The starting design is a 69-residue minibinder whose two helices lie against a patch of strands and loops on a secreted salivary protein from the midge Culicoides nubeculosus.

Target sequence, possibly one domain of the protein: MMKFSICFILISYFTFATAFKGTCHIYSAGGGRALNPHPTSWRLMASSASVPRVIDEDGKIGWSGGVMCAFGNGEIFVYDRNAQQNKGPNCKWNLKKSGAYYTIENQQYKGSYIGIYGQIVYGRKKTRLDSNPEHFQLKC

Starting binder: NPEAKEKLKALKKREKREMKKQADKITEAQKKADAGDSAAKKEYRRLWKEFAEMKDKFDKEYEEIKKQQ

Computed backbone of the complex, before any changes:
């Protein structure tokens, strides 16, 4: 009985940790840069300013009338101002805890994680989760 | 396997350095293109293509080393 109770509690605990909702700043693992839209192309970039992002239970991440979306077979990430019309799973994300950090995976393009190289935000289907470019701090 | 583990460590270090260097080139070309330099706009697109190819190359190298574990 004790073994089943401990296992059930651990399973329940991890299950509750998979759903996320909140208004959070999303910083790189080092804490010095945040995800923002480029002012003319709307492509996601990493820069020093941070604006809180609204993260809903569907996995949309956005602010001010738009949300983050993936295109280009999961390699290109943009702030889509029309995404408020509840676009498909390419505009929805899975935030998962990985030690002290979070990873941000696209729901449509499985294995495509948001990553940062300098100011460039990019992803691919086989992102290595042990790498800091794909790890984020959430400050809620 | 300690040999594969050492190869992965070296790959991660080289990938981080090279991908950041390429990303910095893209950032510089984007600044010039945003300022109206049409030659820089073409260079920006070329640099992005190279960035994607570099990531594919490193991902393949990673998968080859993982097979040795």
């Amino acid at each position: 009985m004790m073994k089943f109770s401990i296992c059930f509690i651990l399973i329940s605990y991890f299950t509750f940790a998979t759903a996320f909702k909140g208004t959070c700043h999303i910083y790189s693992a080092g804490g010095g840069r945040a995800l923002n839209p480029h002012p003319t192309s709307w492509r996601l970039m990493a820069s020093s300013a941070s604006v809180p992002r609204v993260i809903d239970e569907d996995g949309k991440i956005g602010w001010s009338g738009g949300v983050m979306c993936a295109f280009g077979n999961g390699e290109i990430f943009v702030y889509d101002r029309n995404a408020q019309q509840n676009k498909g799973p390419n505009c929805k994300w899975n935030l998962k805890k990985s030690g002290a950090y979070y990873t941000i995976e696209n729901q449509q393009y499985k294995g495509s994680y948001i990553g940062i190289y300098g100011q460039i935000v990019y992803g691919r289907k086989k992102t290595r989760l042990d790498s800091n470019p794909e790890h984020f701090q959430l400050k809620c | 396997n300690p040999e594969a583990k050492e190869k992965l460590k070296a790959l991660k270090k080289r990938e981080k350095r090279e991908m950041k260097k390429q990303a910095d080139k893209i950032t510089e070309a984007q600044k010039k293109a945003d300022a109206g330099d049409s030659a820089a706009k073409k260079e920006y697109r070329r640099l992005w293509k190279e960035f994607a190819e570099m990531k594919d190359k490193f991902d393949k190298e990673y998968e080859e080393i993982k097979k040795q574990q």

At the center, binder residues M19, A23 and I26 from the first helix and W48, F51 and K55 from the second cover the target's Y117, I120 and Y122. On one side, the binder's Q30 and D34 hydrogen-bond to target H38. On the other, its E15, D59 and Y62 surround target R128, and its K12 pairs with target D130.

All structures and effects on binding here are a model's predictions, not measurements. Each step makes a swap in the template, the best design so far.

## Step 1: F51V

What happens when a central ring shrinks to a small branched side chain? F51V gives a poorer predicted binder. The phenylalanine rests against target I120 and Y122, whereas the variant cannot be placed reliably. Valine is probably too short to cover that surface.

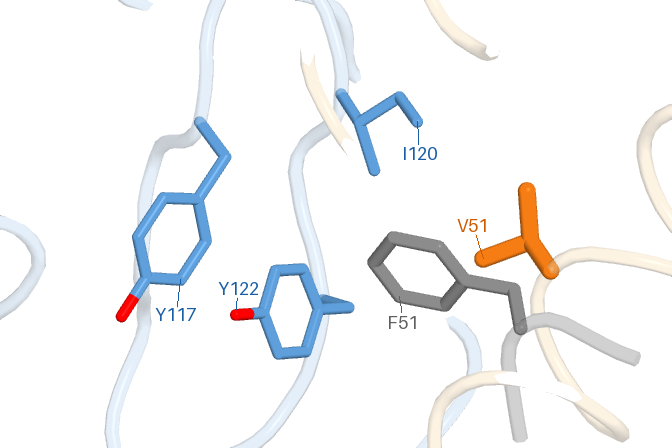
F51V near target Y117, I120 and Y122, with the old side chain gray, the new one orange and target residues blue. Dashes in these pictures mark polar contacts in a single prediction; the text goes by what most predictions agree on, which may be fewer bonds.

## Step 2: F51Y

And if the ring stays but gains a hydroxyl? With F51Y, the design is a far poorer predicted binder, and again its placement is uncertain. The space by target I120 and Y122 may lack room or a partner for the hydroxyl. Together, these swaps suggest a need for something both large and nonpolar, and F51 stays.

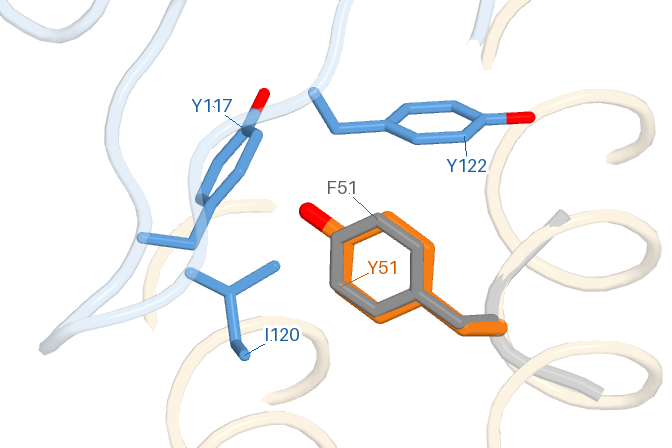
F51Y laid onto the template's pose, with target Y117, I120 and Y122.

## Step 3: K16N

Does it matter if a lysine in the first helix becomes a short amide? K16N makes a better predicted binder and enters the template. The lysine has no steady partner, while asparagine just grazes target Y117 and P133. Such light contact explains little, though removing a positive charge near an arginine-rich patch may help.

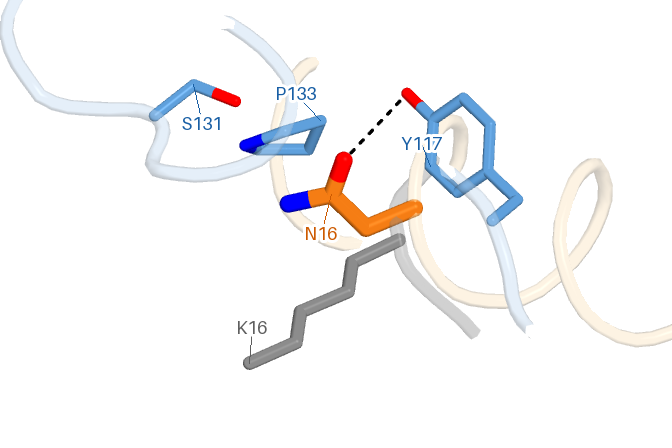
K16N beside target Y117, S131 and P133.

## Step 4: K55L

How about trading a lysine in the second helix for leucine? K55L yields a far better predicted binder and is carried forward. Lysine lies against target Y122, and leucine extends that contact to Y117 and R124. Elsewhere, binder Q30 regains its hydrogen bond to target H38. Leucine plausibly suits the aromatic surface while removing a like charge beside R124.

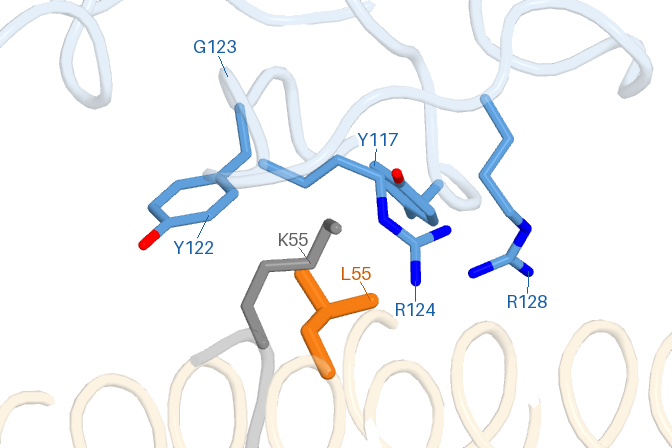
K55L among target Y117, Y122, G123, R124 and R128.

## Step 5: Y62K

Can lysine stand in for a tyrosine? Y62K leaves a far poorer predicted binder, so the tyrosine remains. Its ring leans on target R128, and without it no dependable arrangement emerges. Aromatic rings make good partners for arginine's flat charged group, which lysine would be expected to repel.

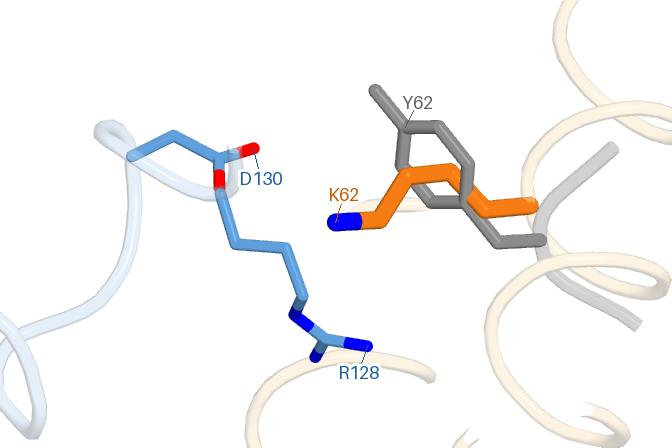
Y62K near target R128 and D130.

## Step 6: D59L

What does leucine do in place of an aspartate? The D59L variant is a far poorer predicted binder and is set aside. In the template, D59 forms salt bridges with target R124 and R128, while leucine settles against target K126 instead. That contact apparently cannot make up for the lost charge pairing.

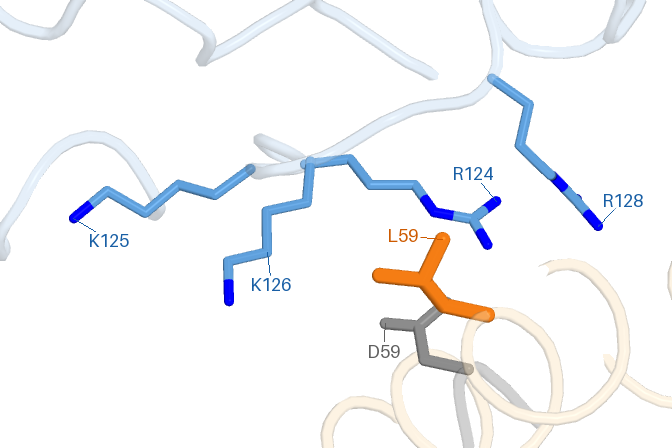
D59L with target R124, K125, K126 and R128.

## Step 7: I26M

Would a more flexible nonpolar side chain change things? I26M is neither a better nor a poorer predicted binder, and the template keeps isoleucine. Both residues meet target I120, although binder Q30 loses its packing against target H38 in the variant. This position seems to allow some freedom of shape.

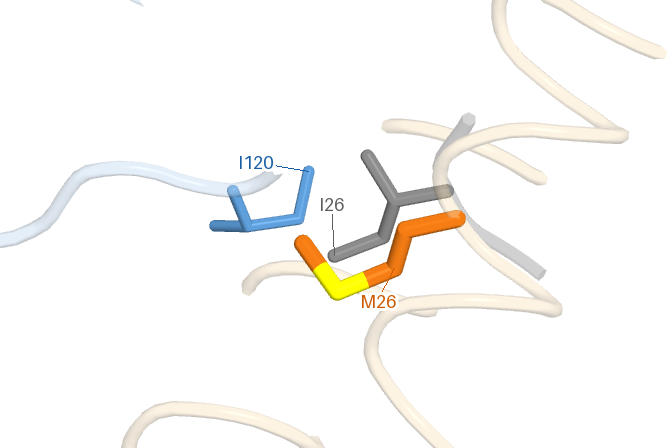
I26M next to target I120.

## Step 8: A52Y

What if an alanine in the second helix grows into tyrosine? A52Y produces a better predicted binder, which becomes the template. Alanine scarcely reaches target Y122. Tyrosine lies against target Y122 and E75 and hydrogen-bonds to the backbone of E75 and G123, so it appears to fill open space while satisfying its hydroxyl. On the other helix, binder N16 and K20 now nestle against target Y117, with N16 also hydrogen-bonding to it.

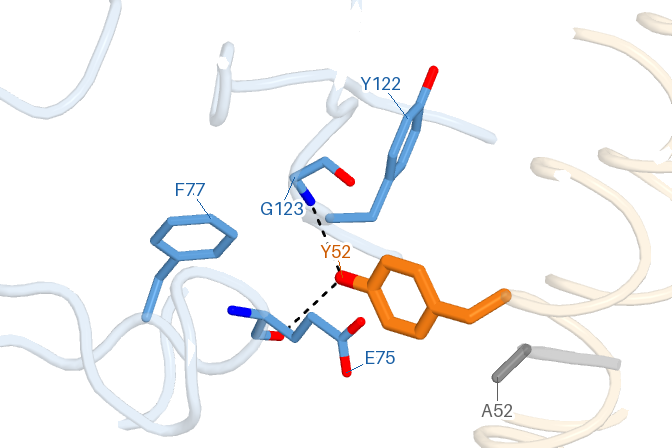
A52Y with target E75, F77, Y122 and G123.

## Step 9: A23L

How does an alanine in the first helix take to enlargement? A far poorer predicted binder results from A23L, so alanine stays. Its methyl group sits against target Y117 and I120, and the leucine variant has no trustworthy placement. The helix probably passes too close here to admit more bulk.

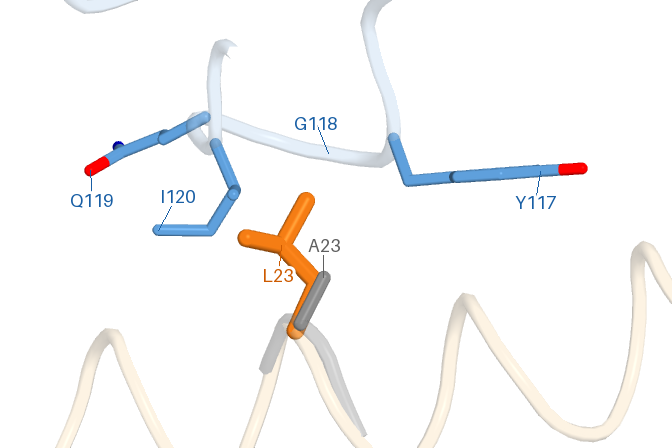
A23L laid onto the template's pose, with target Y117, G118, Q119 and I120.

## Step 10: K20I

What comes of replacing a nearby lysine with isoleucine? K20I is about as good a predicted binder as the template and is not kept. Lysine lies along target Y117 and G118, which isoleucine only brushes. Binder E15 gains a hydrogen bond to Y117, but binder N16 loses its hold on that ring, and binder K12 its bond to the backbone of target D130. These shifts seem to matter little overall.

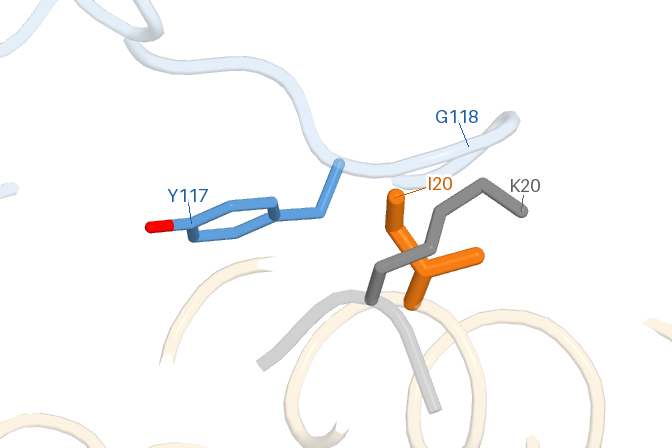
K20I beside target Y117 and G118.

## Step 11: K42V

Does valine for lysine early in the second helix make a difference? K42V gives a comparable predicted binder, and the template stands. Neither side chain steadily touches the target, which probably explains the indifference.

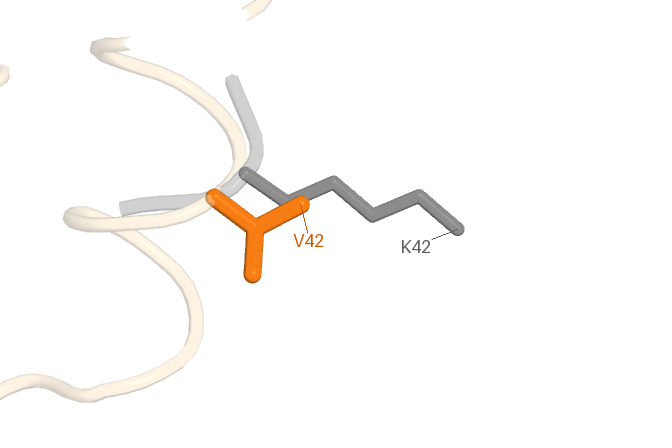
K42V, with no target residue close enough to draw.

## Step 12: P2L

What about the proline at the start of the chain? With P2L, the design is much the same as a predicted binder, so proline remains. Leucine is generally more at home in a helix, but neither residue engages the target from here.

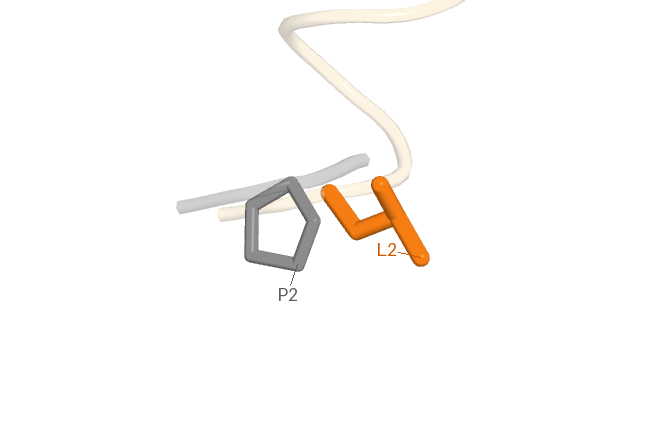
P2L, with no target residue near enough to appear.

## Step 13: S38E

The target site is rich in positive charge, so what does an extra acid do? S38E makes a roughly equal predicted binder and is not adopted. Like serine, glutamate finds no lasting target contact. A negative charge presumably needs a partner within reach to count.

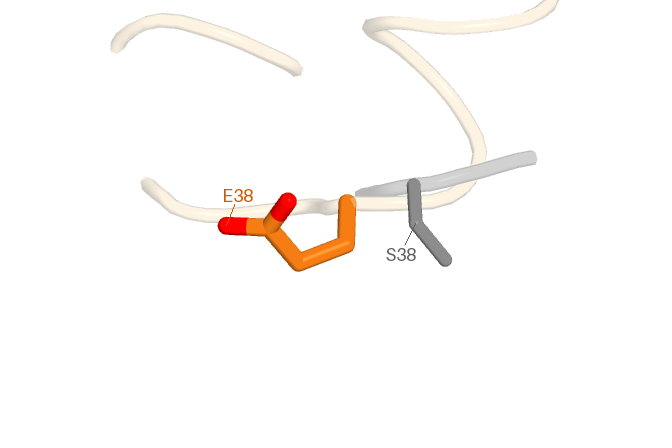
S38E, with no target residue in drawing range.

## Step 14: E63Y

Suppose a glutamate late in the second helix becomes aromatic: what follows? E63Y is a predicted binder on a par with the template, which keeps glutamate. That residue has no steady contact, whereas tyrosine reaches target K126. Meanwhile binder K20 slips off target Y117, so the changes may offset each other, or both may be minor.

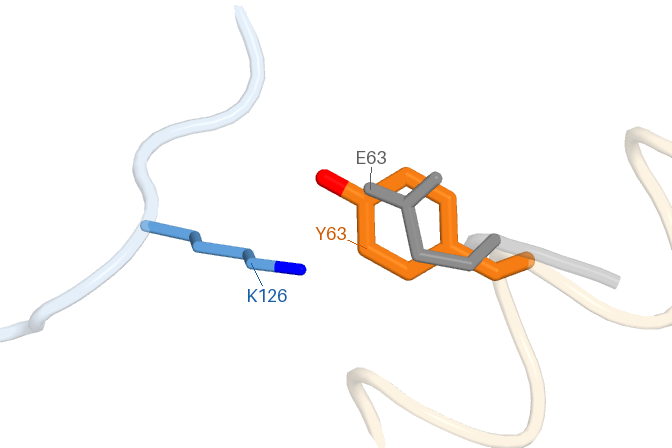
E63Y next to target K126.

## Step 15: E15D

How much does length matter when charge is preserved? E15D is a poorer predicted binder, and glutamate stays. E15 forms salt bridges with target R124 and R128, while aspartate keeps the one to R128 and hydrogen-bonds to target Y117. Binder Y62 gains contact with target S131, and binder K66 pairs with target D130. However, binder K12 loses its bond to the D130 backbone, and binder N16 lets go of Y117. Reach to R124 may be decisive, though so much rearrangement clouds the cause.

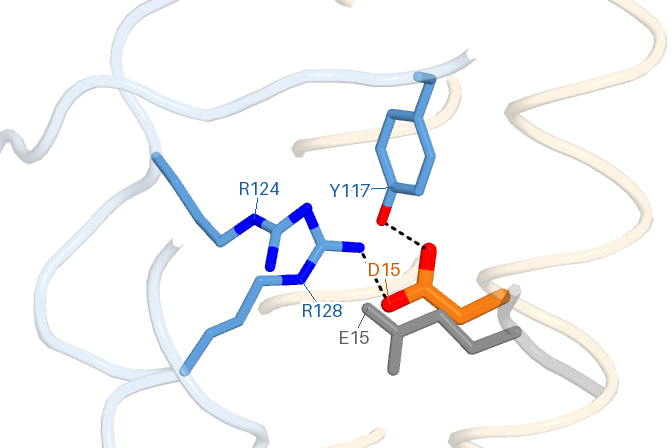
E15D with target Y117, R124 and R128.

## Step 16: M19W

What happens when a central methionine becomes tryptophan? M19W turns out a far poorer predicted binder and is dropped. Methionine rests on target Y117. Tryptophan touches target R124 as well, and the backbone of binder N16 gains a hydrogen bond to Y117. Yet the binder's K12, K20 and F51 lose contacts with the target's D130 backbone, G118 and Y117, respectively. The rigid, bulky ring may be displacing its neighbors.

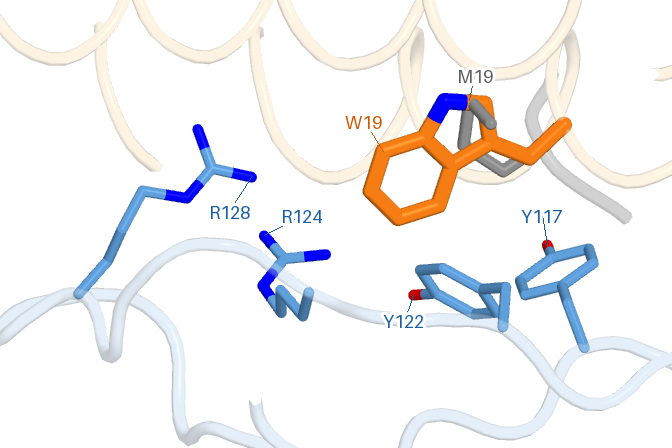
M19W among target Y117, Y122, R124 and R128.

## What this target wants

The best design carries K16N/A52Y/K55L. It is a far better predicted binder than the start, with a confidently modelled interface.

Final binder: NPEAKEKLKALKKRENREMKKQADKITEAQKKADAGDSAAKKEYRRLWKEFYEMLDKFDKEYEEIKKQQ

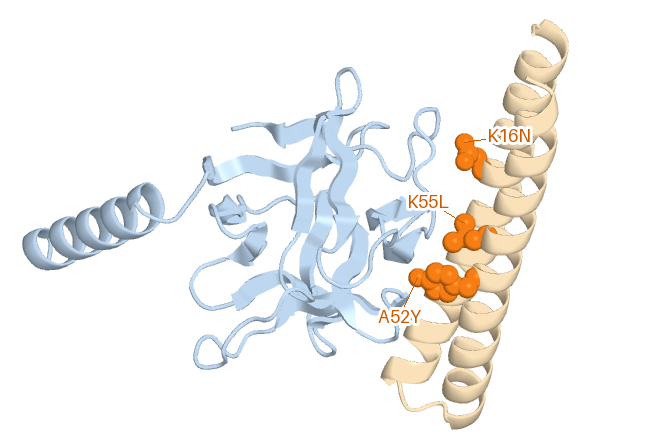
The final complex, with the target pale blue, the binder pale orange and side chains that differ from the start as orange spheres.

The predictions favor a closely fitted nonpolar center over target Y117, I120 and Y122. On the binder, that means phenylalanine at 51, leucine at 55, a small alanine at 23 and a flexible methionine at 19, with either isoleucine or methionine at 26. Binder W48 also covers this patch, though it is never varied. Position 52 has room for a tyrosine that bonds to the target backbone, and a neutral asparagine suits position 16.

Around target R124 and R128, the predictions favor acids at binder positions 15 and 59, with glutamate's length at 15, and an aromatic ring at 62. Binder K12 and D34 add hydrogen bonds to target D130 and H38, whose importance is untested.

The swaps to avoid, by these predictions, add bulk at binder positions 19 or 23, shrink F51 or give it a hydroxyl, shorten E15, remove the acid at 59 or put lysine at 62. Swaps away from the interface, at 2, 38 and 42, leave predicted binding about where it is.